Side-chain choices for a minibinder against a Paracoccaceae RNA-binding protein

How can a small helical binder grip a surface where positive charges, nonpolar patches and exposed backbone lie side by side? This site on an RNA-binding protein from Paracoccaceae has all three, so each facing side chain must balance charge, shape and hydrogen bonding.

Target sequence: MAETPEPQALRLDKWLFHIRAFKTRGLAAARIEGGGVRVNGQPVRKPGRSIRPGDQITLSAKGQLRALRVIGLGVRRGPASEAQALYEDLDEG

Starting binder: SREEERERREIIAEAIEEGAYGNRREYIKALIRDIGSLVSERELRRLYRRAAEELLARLPASKRAGMRRAAESMKPDVIREFRRYKAQ

Predicted structure:
Amino acid sequence: MAETPEPQALRLDKWLFHIRAFKTRGLAAARIEGGGVRVNGQPVRKPGRSIRPGDQITLSAKGQLRALRVIGLGVRRGPASEAQALYEDLDEG
Amino acid sequence: SREEERERREIIAEAIEEGAYGNRREYIKALIRDIGSLVSERELRRLYRRAAEELLARLPASKRAGMRRAAESMKPDVIREFRRYKAQ
């Protein structure tokens, strides 16, 4: 079986950091632990929850609700344009 | 450095802004884990004041009073958590 490496997954807190939803991974983790995030409709309080492309993330932060689809996981927290390529806003469509 | 200090102010500002909407304790703990080893209490007080000012300056006027109250009410908790961290 000649598969590519294991399917990519990334911790939820790291992904929120990569997409620039939070300034630090620690602040992202605090939001998750506080109950402001759902993955595919399910509340998640574990910052280490694995997520994958295609997952739907609901994020309550800064008094606003965002619905996002994971497009990519990212290899780093890059500039804003790189971060924006990692998700799609579901509220627009 | 100047860039590092700006980054710390931005982290503080985000913690204040998120804490205004609930889960304040978790944001304060995260803030102190992020920067507590990098600053003295005097530096933290100075950076907090400046971060709050910068946050308020970028908000619509209608949100400033509420955010100012949040920043003021959070400050004692931030300093208390910092002191607990340093006492480890």

The binder meets the target through its first two helices and the loop between them. Each candidate makes one substitution in the parent sequence, meaning the best binder so far, and is compared with it. The parent changes only when a substitution is carried forward. All structures and binding outcomes here are computed, not measured.

1. Could aspartate in place of Glu14 give the binder a tighter predicted hold on the target? Result: No, a far looser one. In the parent, this first-helix glutamate lies against target Phe22, Lys23 and Leu27, hydrogen-bonds to the Lys23 backbone and forms a salt bridge with Lys62. The candidate has no reliable bound arrangement. Aspartate keeps the charge but is one carbon shorter, so reach probably matters.

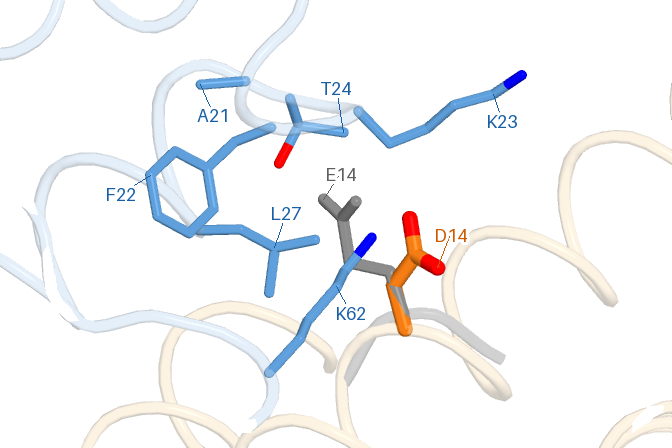
Aspartate (new, orange) in place of Glu14 (old, gray), with target residues including Phe22, Lys23, Leu27 and Lys62 in blue. These views use one predicted model apiece and draw its polar contacts as dashes; the description keeps to bonds found in a majority of the models.

2. How would modelled binding shift if the binder took on glutamate in place of Asp34? Result: It would likely weaken. Asp34, on the second helix, touches target Thr24 and hydrogen-bonds to it. Glutamate stays in contact but loses the bond, perhaps because its extra carbon carries the carboxylate out of position.

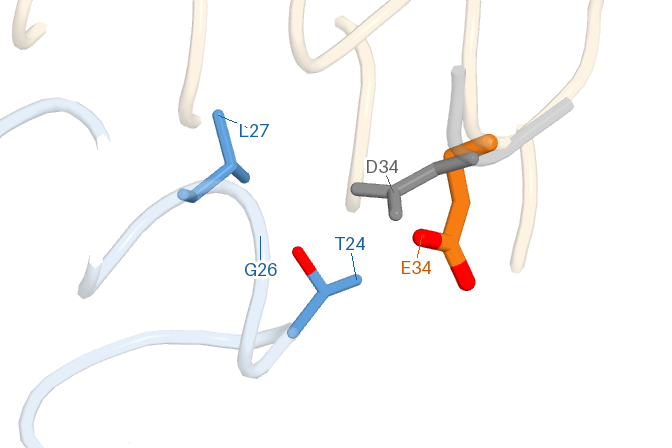
Glutamate in place of Asp34, with target Thr24, Gly26 and Leu27.

3. Does lysine in place of Glu14 give the target a stronger predicted partner than the parent sequence? Result: No, a far weaker one. The binder can no longer be placed with confidence. Glutamate pairs with target Lys62 and bonds to the backbone of target Lys23, whereas lysine would bring a longer, positive side chain that both plausibly repel.

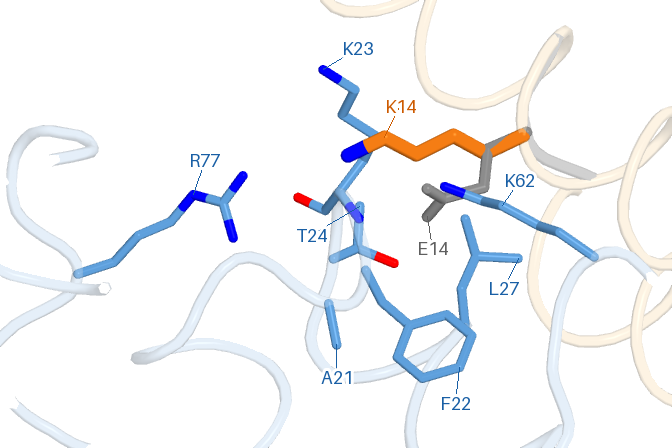
Lysine in place of Glu14, overlaid on the parent's pose, near target Phe22, Lys23, Lys62 and Arg77.

4. Would you expect arginine in place of Tyr27 to destabilise the binder–target complex? Result: Yes, it is predicted to be greatly destabilised. Tyr27, on the second helix, rests against target Ala30 and Arg31 and hydrogen-bonds to the latter. No dependable complex emerges with arginine. Losing the flat ring is a likely cause, possibly compounded by positive charge beside target Arg31.

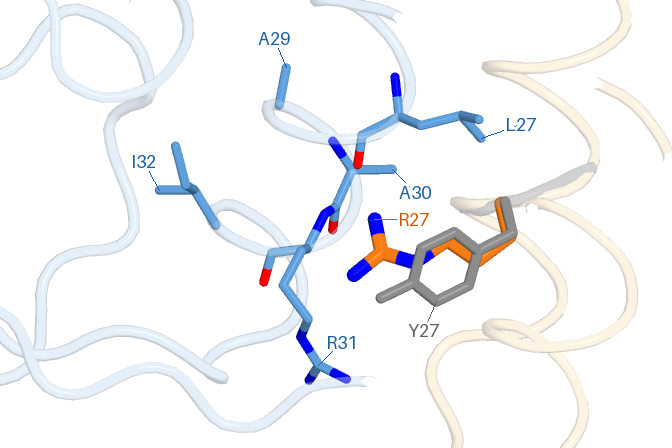
Arginine in place of Tyr27, overlaid on the parent's pose, near target Leu27, Ala30 and Arg31.

5. Could isoleucine in place of binder Ala30 tighten the modelled hold? Result: No, the hold is far looser. The alanine's methyl group projects from the second helix against target Gly26 and Leu27. With isoleucine the binding position is uncertain, suggesting that a bulky, branched side chain cannot fit where the helices approach so closely.

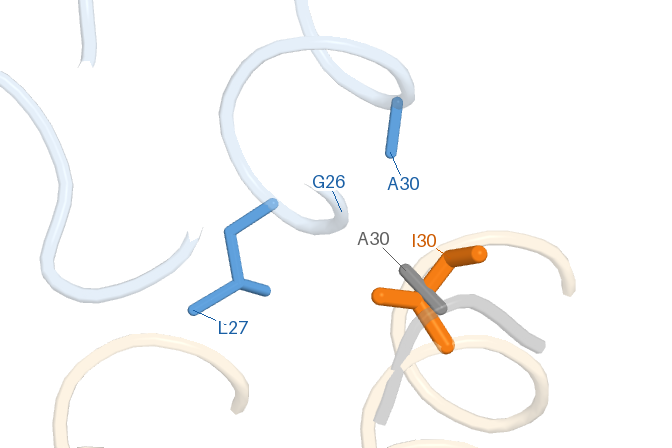
Isoleucine in place of binder Ala30, with target Gly26, Leu27 and Ala30.

6. How would binding shift with aspartate in place of Tyr27? Result: It is predicted to weaken sharply. A negative charge might seem suited to target Arg31, yet the candidate finds no convincing placement. Short, polar aspartate probably cannot replace the ring's broad contact with target Ala30 and Arg31.

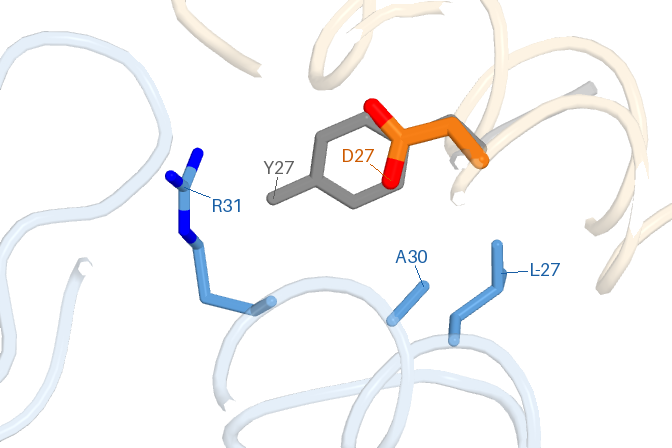
Aspartate in place of Tyr27, with target Leu27, Ala30 and Arg31.

7. Does glutamine in place of Glu14 give the target a stronger predicted partner? Result: Yes, a stronger partner, and Gln14 is carried forward. Glutamine gives up the salt bridge to target Lys62, keeps contact with Phe22, Lys23 and Leu27, and hydrogen-bonds to the target backbone at Ala21 as well as Lys23. An amide can donate hydrogen bonds as well as accept them, which may explain the gain. Elsewhere, binder Glu10 comes against target Lys23, and binder Tyr27 loses its hydrogen bond to target Arg31.

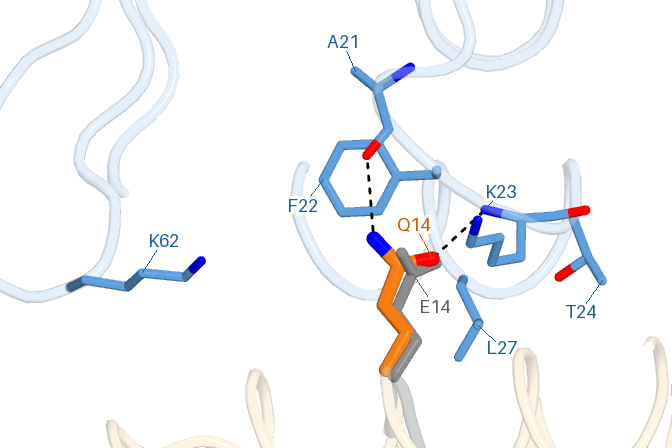
Glutamine in place of Glu14, with target Ala21, Phe22, Lys23, Leu27 and Lys62.

8. Would you expect tyrosine in place of Glu10 to destabilise the complex? Result: Yes, the modelled complex is less stable. Both side chains reach target Lys23 from the first helix, but only glutamate forms a salt bridge with it. Charge pairing appears more useful here than an aromatic surface.

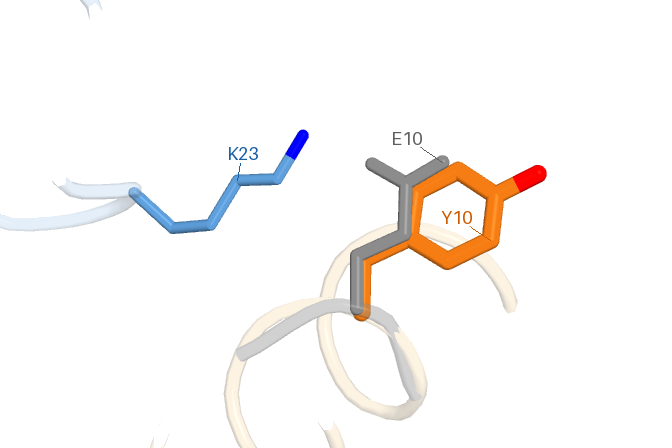
Tyrosine in place of Glu10, with target Lys23.

9. Could methionine in place of Ile11 give the binder a tighter predicted hold? Result: No, a looser one. Either first-helix residue lies against target Thr24, so the contacts do not explain the loss. Flexible methionine may fit less precisely than branched isoleucine.

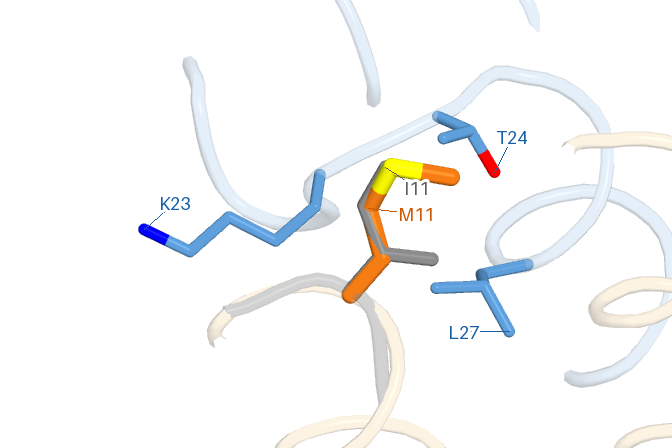
Methionine in place of Ile11, with target Lys23, Thr24 and Leu27.

10. How would binding shift if the binder took on asparagine in place of Asp34? Result: It is expected to weaken greatly. Asparagine retains both the contact and the hydrogen bond with target Thr24, leaving no lost interaction to blame. Since the two side chains are similar in size, the negative charge may be what matters.

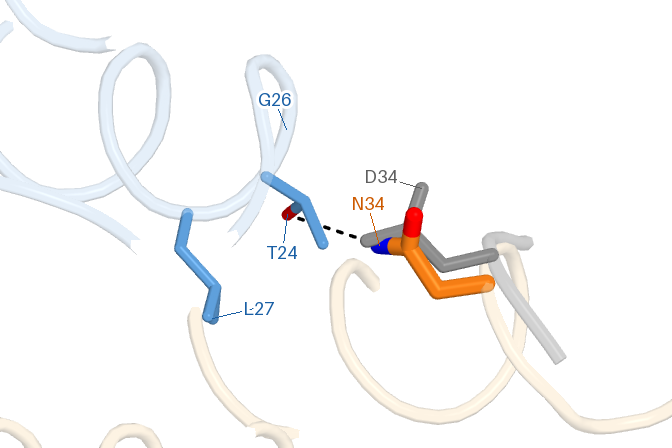
Asparagine in place of Asp34, with target Thr24, Gly26 and Leu27.

11. Does glycine in place of binder Ala30 make a stronger predicted partner than the parent sequence? Result: No, a far weaker one. Without the methyl group, the residue only grazes target Gly26 and Leu27. Binder Glu26 is no longer near the like-charged target Glu33, but any relief seems outweighed by lost packing and perhaps a less stable helix.

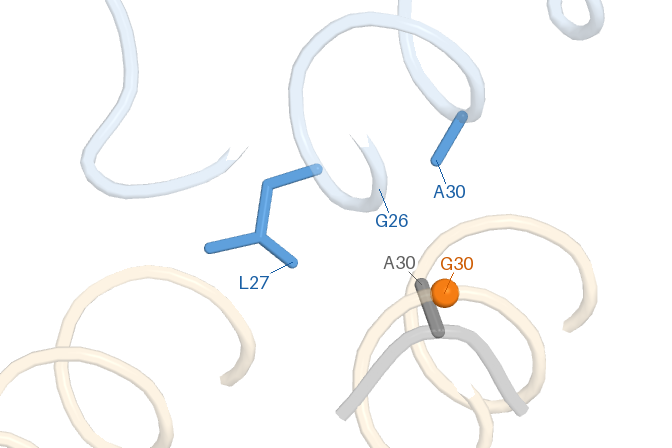
Glycine in place of binder Ala30, with target Gly26, Leu27 and Ala30.

12. Would you expect glutamate in place of Tyr27 to destabilise the complex? Result: Yes, computed stability falls steeply. Glutamate forms a salt bridge with target Arg31 but gives up the ring's packing against Ala30 and Arg31. Binder Asn23 also switches its hydrogen bond from the target backbone at Gly34 to that at Ala30. The new charge pair apparently cannot repay the loss of the ring.

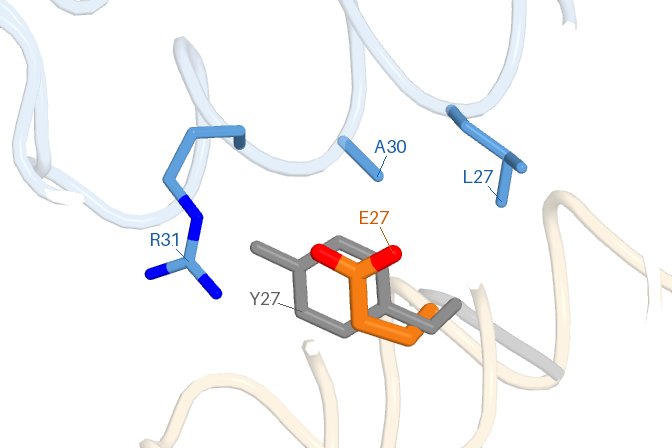
Glutamate in place of Tyr27, with target Leu27, Ala30 and Arg31.

13. Could asparagine in place of binder Ala30 tighten the modelled hold? Result: No, the hold loosens. Asparagine still meets target Gly26 but loses Leu27. A larger, polar group probably suits this close, nonpolar contact less well than a methyl group does.

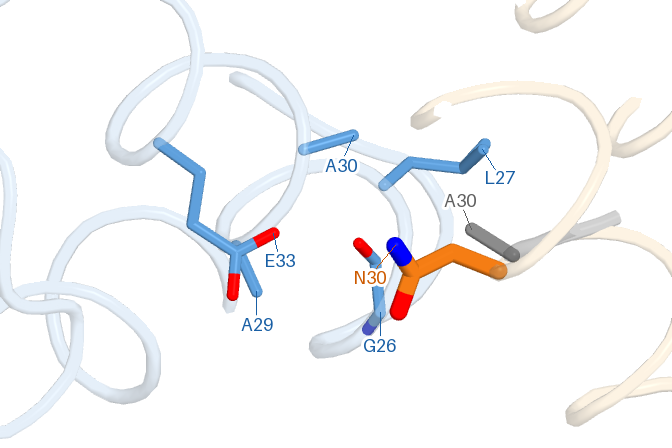
Asparagine in place of binder Ala30, with target Gly26, Leu27, Ala30 and Glu33.

14. How would binding shift with isoleucine in place of Gln14? Result: It is predicted to become far weaker. The candidate settles into no trustworthy bound position. Isoleucine's side chain cannot make glutamine's hydrogen bonds to the target backbone at Ala21 and Lys23, and nonpolar bulk alone seems insufficient, even beside target Phe22 and Leu27.

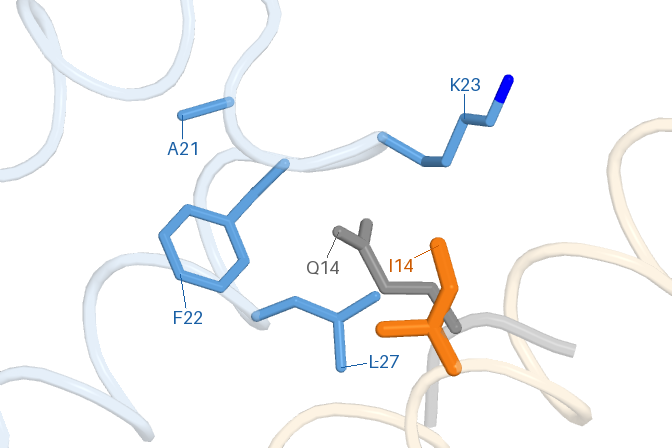
Isoleucine in place of Gln14, with target Ala21, Phe22, Lys23 and Leu27.

15. Does glutamine in place of Glu18 give the target a stronger predicted partner? Result: No, a weaker one. In the parent, this first-helix glutamate rests on target Phe22 and forms a salt bridge with Arg31. Neutral glutamine loses the bridge and only brushes target Phe22, Ala61 and Lys62, suggesting that the charge helps seat the side chain.

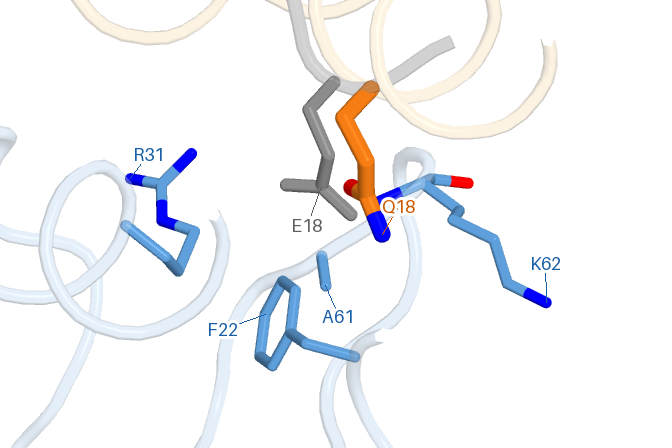
Glutamine in place of Glu18, with target Phe22, Arg31, Ala61 and Lys62.

16. Would you expect leucine in place of Ile11 to destabilise the complex? Result: Yes, a large loss of stability is predicted. Isoleucine sits against target Thr24, while the leucine candidate cannot be positioned reliably enough to compare contacts. The two residues differ only in where they branch, so exact shape probably counts here.

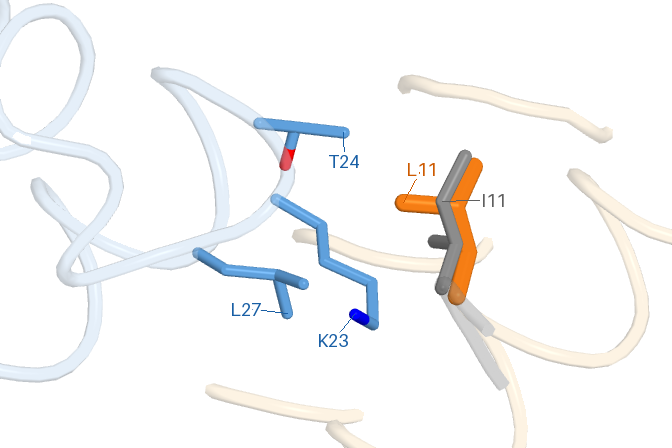
Leucine in place of Ile11, with target Lys23, Thr24 and Leu27.

17. Could serine in place of Asn23 give the binder a tighter predicted hold? Result: Yes, a tighter hold, and Ser23 is carried forward. From the binder's loop, asparagine touches target Gly34 and bonds to its backbone, whereas serine hydrogen-bonds to target Arg31. Binder Glu26 also ceases to lie close to target Glu33. A better fit for the small hydroxyl side chain, reduced repulsion or both may contribute.

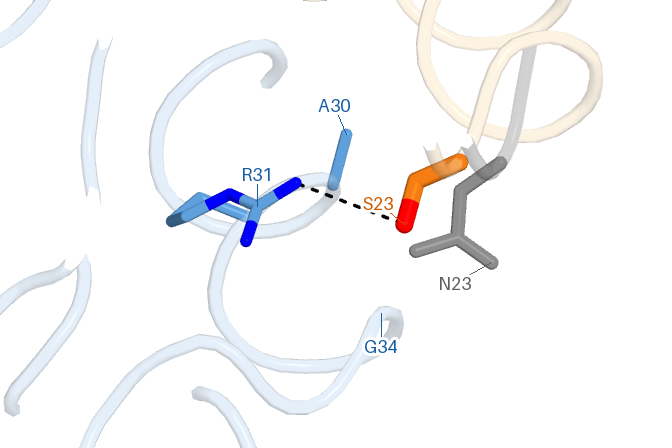
Serine in place of Asn23, with target Ala30, Arg31 and Gly34.

18. How would modelled binding shift with glutamate in place of Gln14? Result: It would likely weaken. Glutamate preserves contact with target Phe22, Lys23 and Leu27 and the bond to the Lys23 backbone, but loses the bond to Ala21. Binder Ser23 gains a hydrogen bond to the backbone of target Gly34 without making up the difference. This supports a role for glutamine's hydrogen-bond donor.

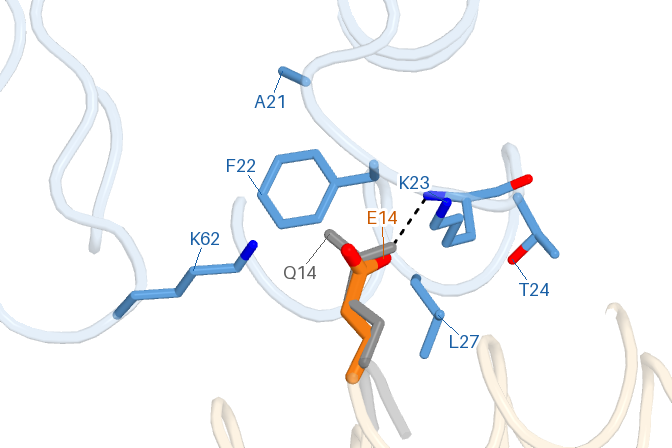
Glutamate in place of Gln14, with target Ala21, Phe22, Lys23, Leu27 and Lys62.

19. Does phenylalanine in place of Tyr27 make a stronger predicted partner than the parent sequence? Result: Yes, a stronger partner, and Phe27 is carried forward. The parent's tyrosine makes no hydrogen bond to the target, and without its hydroxyl the ring contacts target Leu27 as well as Ala30 and Arg31. Binder Glu18 gains a salt bridge to target Arg31 and bonds to it through its own backbone, while binder Ser23 bonds to the backbone of target Gly34. The benefit may come from both the ring's fit and these neighbouring adjustments.

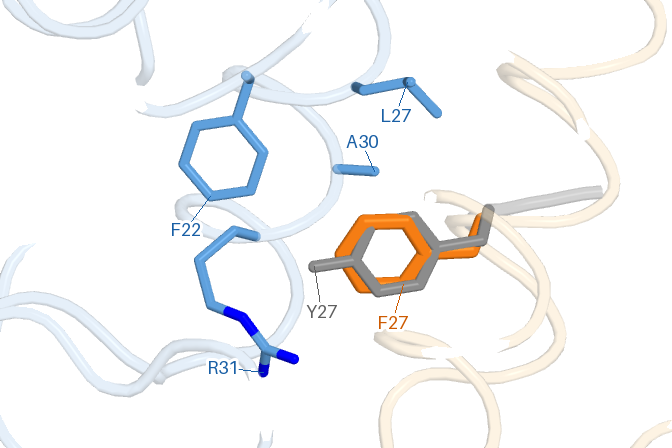
Phenylalanine in place of Tyr27, with target Phe22, Leu27, Ala30 and Arg31.

The best design overall is candidate 19, which combines Gln14, Ser23 and Phe27. Its complex is modelled with confidence, and it is predicted to bind far better than the starting binder.

Final binder: SREEERERREIIAQAIEEGAYGSRREFIKALIRDIGSLVSERELRRLYRRAAEELLARLPASKRAGMRRAAESMKPDVIREFRRYKAQ

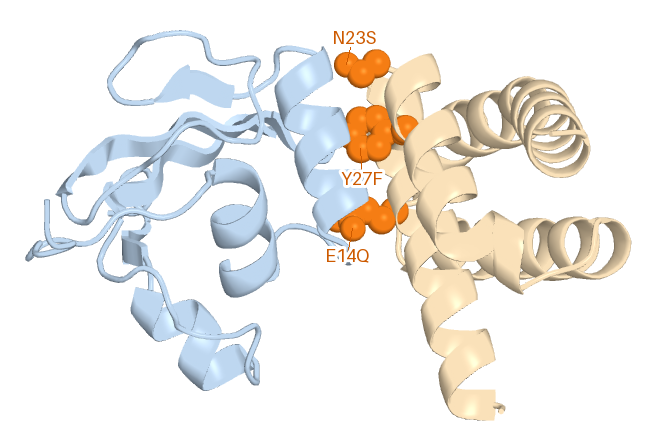
The whole final complex, with the target pale blue, the binder pale orange and the side chains that differ from the start as orange spheres.

On the binder's first helix, the predictions favor glutamine at position 14, where its amide reaches the target backbone at Ala21 and Lys23. Glutamate is second best there, and aspartate, lysine and isoleucine fare far worse. Negative charge is preferred at binder Glu10 and Glu18, which pair with target Lys23 and Arg31 respectively. Binder position 11 favors isoleucine over methionine or leucine against target Thr24.

In the binder's loop, the predictions prefer serine to asparagine at position 23. On its second helix, they favor an aromatic ring at position 27, best as phenylalanine, spread across target Leu27, Ala30 and Arg31. Binder position 30 does best with alanine's small methyl group against target Leu27, and position 34 with aspartate's short, charged side chain bonded to target Thr24.

The changes to avoid, by these predictions, are replacing the binder's ring at 27 with a charge of either sign, enlarging or removing the methyl at 30, and neutralising the acids at 10, 18 or 34. Although the site is rich in lysine and arginine, a salt bridge does not appear worth the loss of a backbone hydrogen bond at binder position 14 or a well-seated ring at 27.